Redesigning a minibinder against a YbjN domain-containing protein

The target, a YbjN domain-containing protein from an uncultured Tateyamaria species: MKRVSAALVLAVVANTALADTSPIVRLDNPAAVAVALRQEGFRSQLTKDDRNRPVIETGIGGIYFSVKFYGCSDGRDCFGLLLSAWFDVENGVALDVLNRWNSDAYIGRAYSNAQCDPVIDHYIFLDRKREVSHFIEEIEFWGEALADFRDTVFEADETPNRVATCGGNDVL

The starting binder, 82 residues long: DPLIDLSKKEMKGLIEDIQESIDEIKESEEEAEGLGEEAKEATLAAIAAQKKLNLALISDFSEIAKEYGYEKEFEELEKQLQ

The site combines a largely nonpolar helical face (target A31, A32, V35 and A36) with exposed backbone at target I24 and around L46, and a charged rim that includes target R26, R38, K48, D74 and R76. The binder's helix 2 covers the nonpolar face, helix 1 presents acidic side chains to the rim, and its N-terminal loop runs beside target L46 to K48. All structures and binding effects here are computed rather than measured, so they may be mistaken. Each mutant is built on, and compared with, the best design so far, called the baseline.

I4M/L53M is predicted to strengthen binding and becomes the baseline. In the binder's loop, I4 only grazes target L46, whereas M4 rests against it. On helix 2, M53 keeps leucine's contacts with target P23 and A36 and also reaches V25. Longer, flexible side chains may fill these nonpolar spots better, but neither replacement can be credited alone.

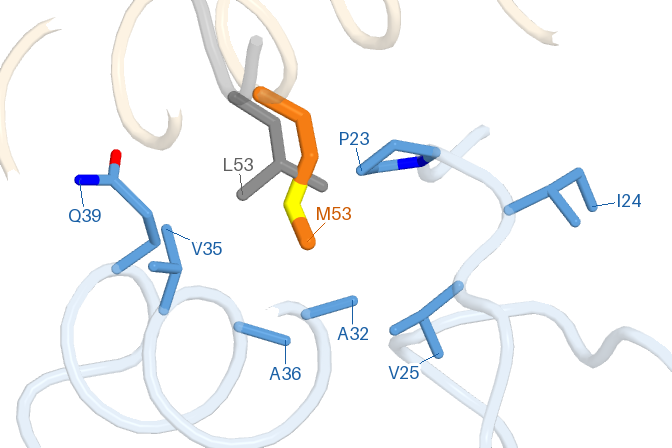
L53M near target P23, V25 and A36, with the old side chain gray, the new one orange and target residues blue. Dashes in these pictures mark polar contacts in a single prediction; only those that persist from model to model count as bonds in the text.

The calculation also favors P2N/L3D, and both are kept. Binder L3 only skims target S44 to L46, while D3 makes a salt bridge with target R38, contacts Q45 and hydrogen bonds to L46, backbone to backbone. Binder P2 brushes target Q45, and N2 has no lasting partner. The aspartate therefore looks like the likelier contributor, though it is not tested separately.

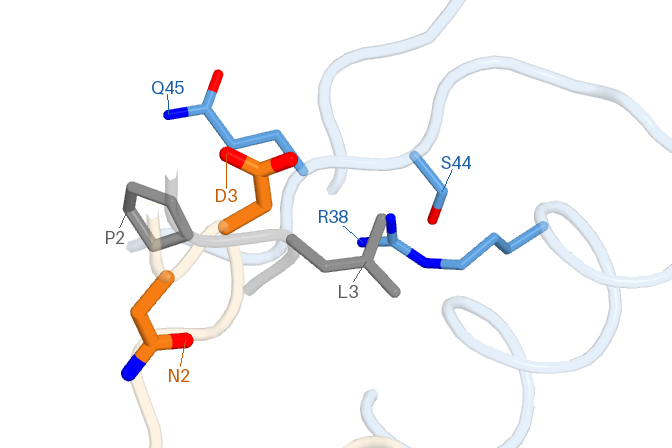
L3D and P2N beside target R38, S44 and Q45.

D5F/D17Y is predicted to weaken binding greatly. In the baseline, binder D5 pairs with the backbone of target L46 and touches T47, while D17 on helix 1 forms salt bridges with target R26 and R76 and a hydrogen bond with N29. The mutant cannot be placed reliably, so its contacts are unknown. Trading a carboxylate between arginines for a bulky ring is one plausible cost.

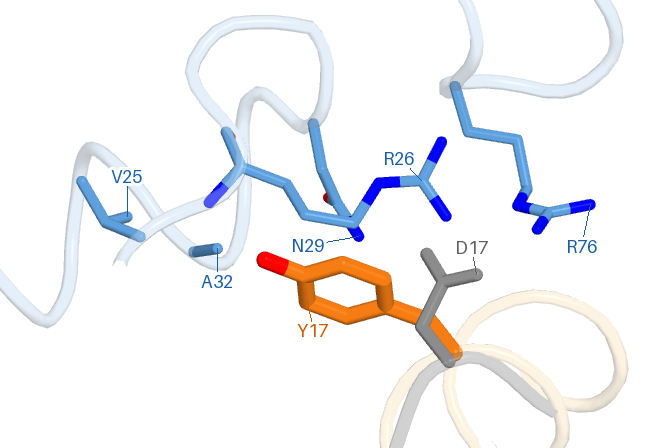
D17Y laid onto the earlier design's pose, among target R26, N29 and R76.

K9Y/D17E is strongly disfavored as well. It removes the helix 1 lysine that lies against target D74 and lengthens the acid that engages target R26, N29 and R76. Again no dependable pose emerges. Since glutamate keeps the charge, binder position 17 may need aspartate's short reach, but the tyrosine could equally be responsible.

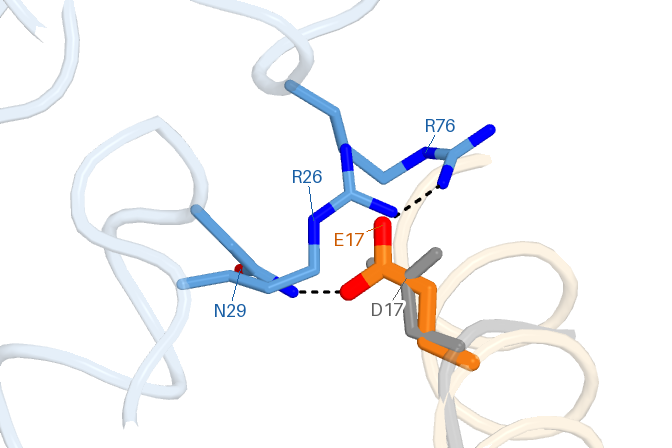
D17E with target R26, N29 and R76.

A46K is predicted to stabilize the complex and is carried forward. The helix 2 alanine hardly reaches target T21, whereas lysine lies along T21 and I24 and forms a salt bridge with target E131. Binder A45 also gains contact with target T21, although binder M53 loses target V35. Lysine probably suits this spot because its hydrocarbon stem covers surface while its charged tip reaches the acid.

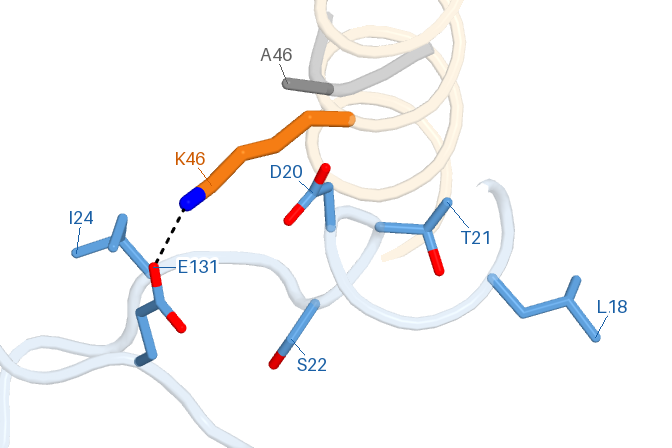
A46K next to target T21, I24 and E131.

M4F/A49H is predicted to destabilize the complex severely. Binder M4 touches target A34 and L46, but F4 retains only L46. On helix 2, H49 keeps alanine's contact with target P23 and adds D20 and T21, including a hydrogen bond to the T21 backbone. Elsewhere, binder D17, E20 and A45 lose contacts with target R26, K129 and T21, respectively. The rings may shift the binder enough to outweigh any local gain.

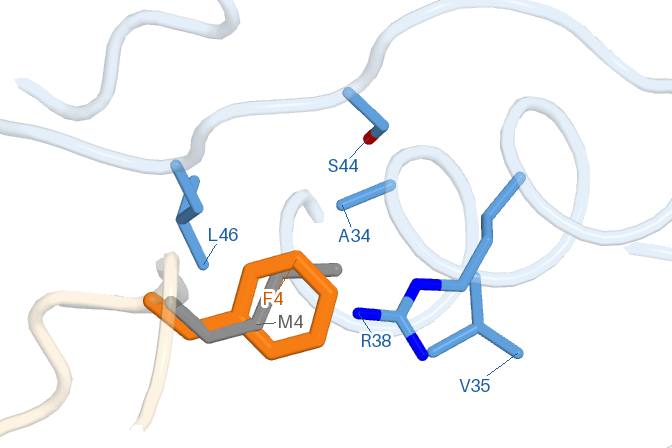
M4F near target A34, R38 and L46.

The calculation heavily disfavors A56L. Both alanine and leucine at this helix 2 position sit against target Q39, so the extra bulk finds no new partner, and the salt bridge from binder E20 to target K129 disappears. There may be room only for a small side chain, though the contacts do not explain so large a penalty.

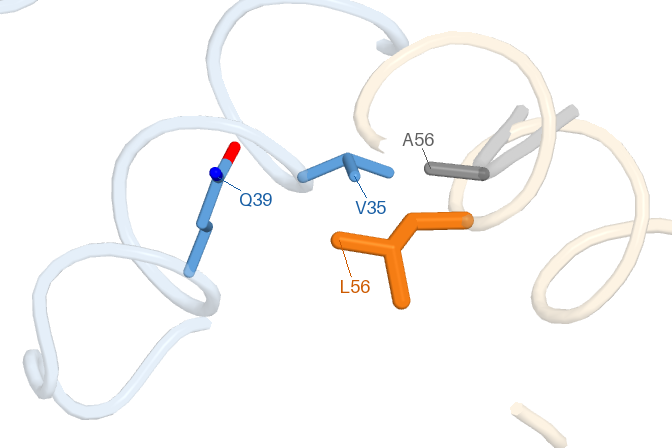
A56L facing target V35 and Q39.

With E10D/L57I, predicted binding is much weaker. On helix 1, D10 preserves the salt bridge to target K48 but gives up glutamate's contacts with target D74 and G75. On helix 2, I57 keeps target V35 and adds A32. Binder M53 also gains target V35, while binder E20 loses target K129. The shortened acid is a reasonable suspect, but this pair cannot settle that.

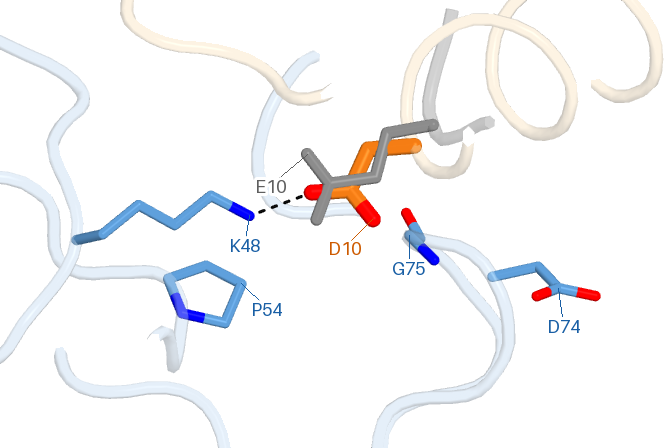
E10D with target K48, D74 and G75.

E24N/Q50E is also predicted to weaken binding sharply. Binder E24 on helix 1 has a salt bridge to target K129, which neutral N24 only brushes. On helix 2, E50 keeps glutamine's hydrogen bond to the target I24 backbone but loses P23. Binder D17, E20 and A45 lose contacts with target R26, K129 and T21 too. Either the missing charge pair or a new charge beside nonpolar residues could be costly.

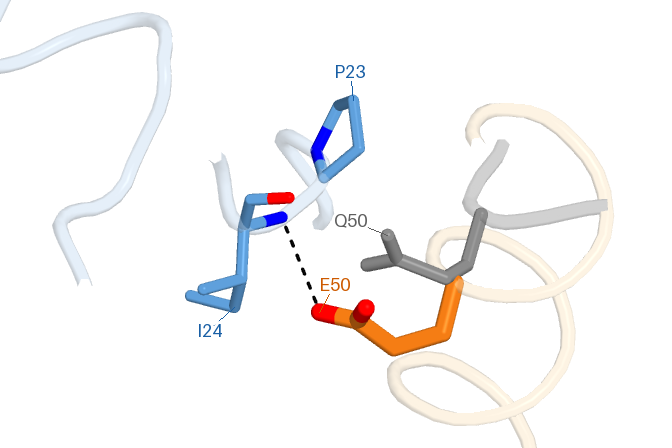
Q50E beside target P23 and I24.

K46Y is strongly disfavored by the calculation. Tyrosine still touches target T21, but lysine's contact with target I24 and salt bridge to E131 are gone, as is the bridge from binder E20 to target K129. Added nonpolar contacts at binder M53 and L57 do not compensate. This suggests that position 46 rewards a well-placed positive charge more than size.

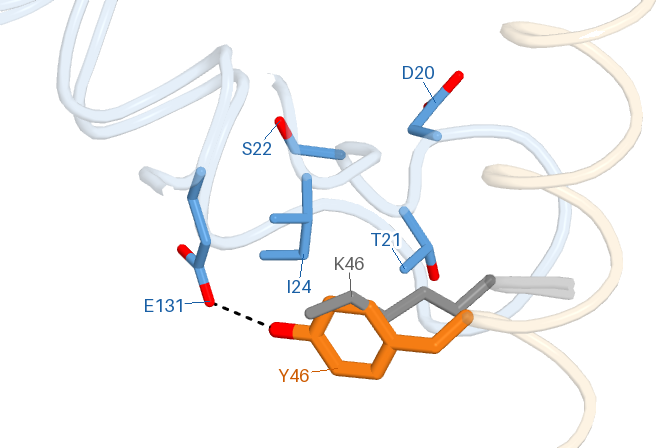
K46Y among target T21, I24 and E131.

M4E/L6A is predicted to destabilize the complex. Binder M4 rests on target A34 and L46, whereas E4 finds no stable partner. Binder L6 lightly touches target A31 and L46, and A6 merely grazes D74. Binder D3 and D5 both lose their backbone hydrogen bonds to target L46, so nonpolar side chains may help hold this loop against the target strand.

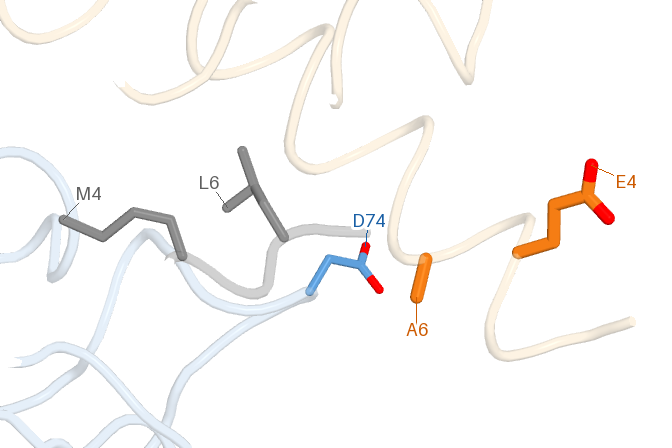
M4E and L6A near target D74, with the old binder laid onto the new pose.

The calculation disfavors K9R/K46R. Binder R9 reproduces lysine's contact and salt bridge with target D74, but R46 keeps only target T21, losing I24 and E131. That points tentatively to position 46, where arginine's broad, flat tip may not fit as lysine's amine does, despite carrying the same charge.

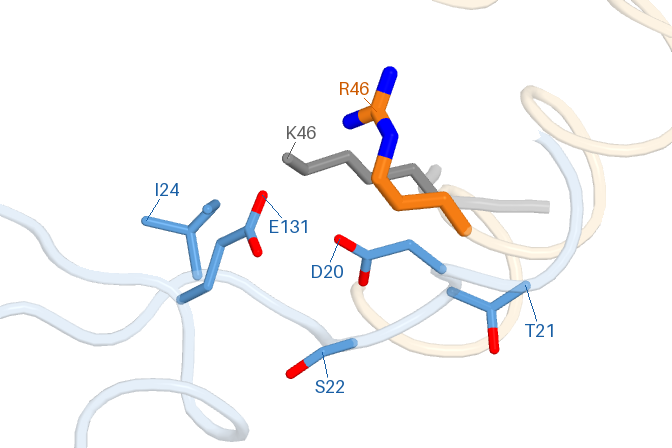
K46R with target T21, I24 and E131.

K40R/M53L is predicted to strengthen binding and becomes the baseline. Neither lysine nor arginine at position 40 on helix 2 makes a persistent target contact. The restored binder L53 touches target P23 and A36 just as methionine does, and binder L57 gains target A32. These small differences do not clearly explain the gain, but they suggest methionine is not essential at 53.

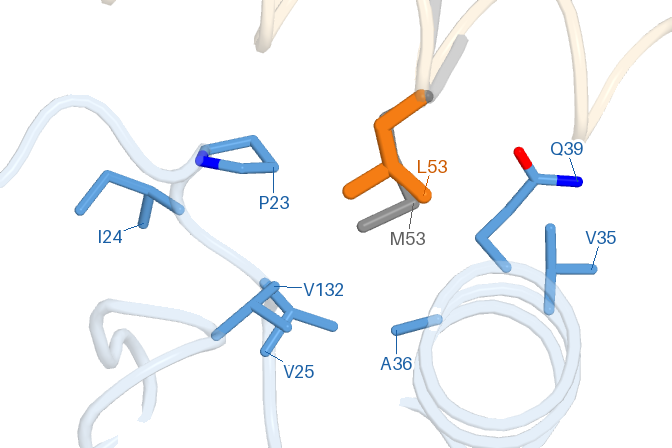
M53L near target P23, V25, V35 and A36.

M4E on its own is predicted to weaken binding. Glutamate forms a salt bridge with target R38 but abandons methionine's contacts with target A34 and L46. Binder D3 loses its backbone hydrogen bond to target L46, although binder D5 gains contacts with target K48. Covering this nonpolar patch appears to be worth more than an extra charge pair.

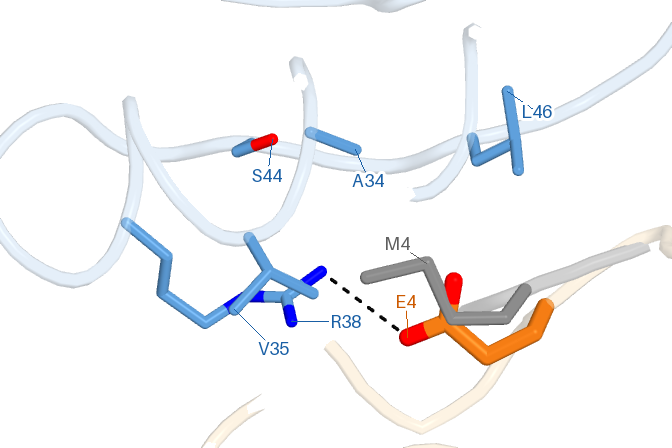
M4E beside target A34, R38 and L46.

L57I leaves predicted binding essentially unchanged, so leucine stays. Both isomers contact target A32 and V35, and the loss of packing between binder D17 and target R26 has little apparent cost. This makes E10D the likelier cause of the E10D/L57I penalty, although the baseline has changed in between.

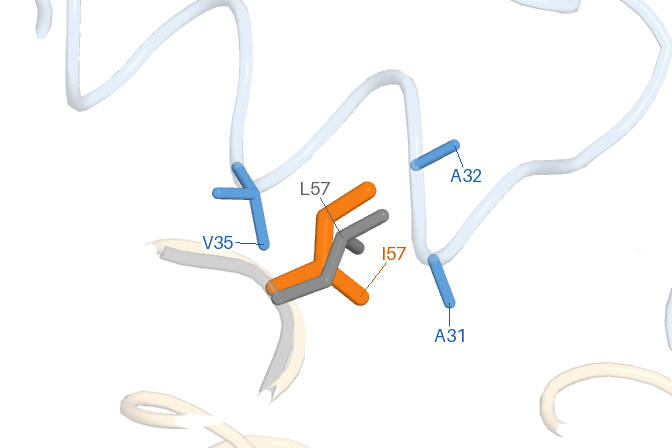
L57I facing target A31, A32 and V35.

D3F/E16D is disfavored by the calculation. Binder D3 makes a backbone hydrogen bond with target L46, while F3 only skims Q45 and L46. On helix 1, E16 forms a salt bridge with target R76, but D16 holds no steady contact, presumably because it is too short. Either loss could account for the result.

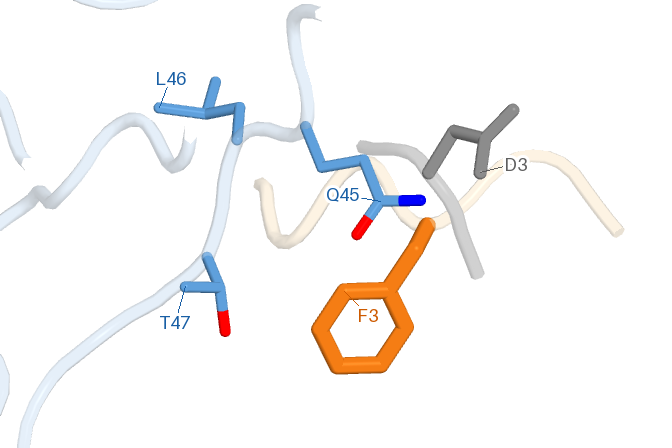
D3F alongside target Q45, L46 and T47.

Q50N is predicted to stabilize the complex and is kept. Asparagine retains the hydrogen bond to the target I24 backbone while giving up glutamine's packing against P23 and I24. Contacts around target R26 also rearrange: binder D17 trades its salt bridge for a backbone hydrogen bond, binder S21 gains a hydrogen bond, and binder E24 gains a salt bridge. The shorter amide may let the helices settle more favorably.

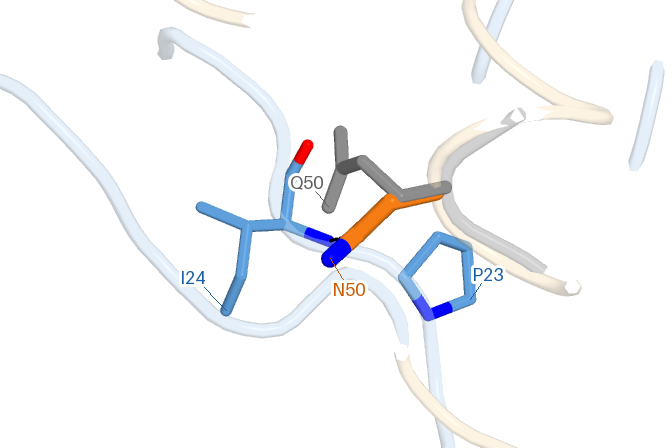
Q50N next to target P23 and I24.

That mutant is the best design overall. It carries P2N/L3D/I4M/K40R/A46K/Q50N and is predicted to bind far more strongly than the start, with a confidently modelled interface.

Its sequence: DNDMDLSKKEMKGLIEDIQESIDEIKESEEEAEGLGEEAREATLAKIAANKKLNLALISDFSEIAKEYGYEKEFEELEKQLQ

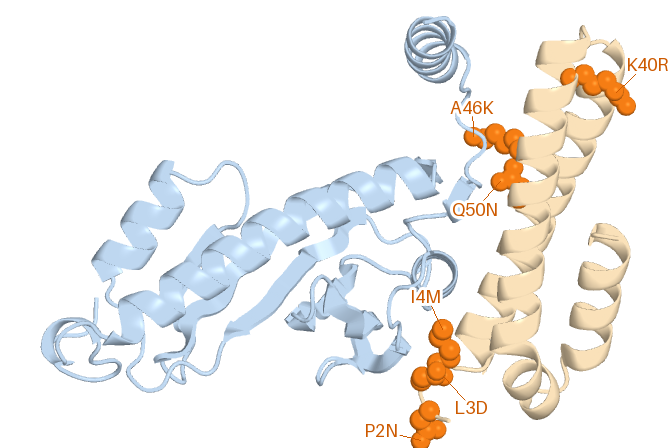
The whole final complex, with the target pale blue, the binder pale orange and side chains that differ from the start as orange spheres.

Against this target, the predictions favor a nonpolar center, with binder L14, L53, L57 and F61 covering the target helix from A31 to A36 and isoleucine tolerated at 57. Along helix 2 they favor lysine at 46, reaching target E131, and a short neutral amide at 50, bonded to the target I24 backbone. In the binder's loop, they favor methionine at 4 over target A34 and L46, flanked by D3 and D5 pairing with the target strand. On helix 1, they favor keeping the acids E10, E16, D17, E20 and E24 opposite the target's lysines and arginines, though that evidence comes from contacts and paired replacements.

The clearest things to avoid in the binder, each disfavored by the calculation on its own, are leucine at 56, tyrosine at 46 and glutamate at 4. Every mutant that adds an aromatic ring is disfavored too, as is every one that swaps aspartate and glutamate on helix 1, which suggests that side chain length and shape matter here along with charge.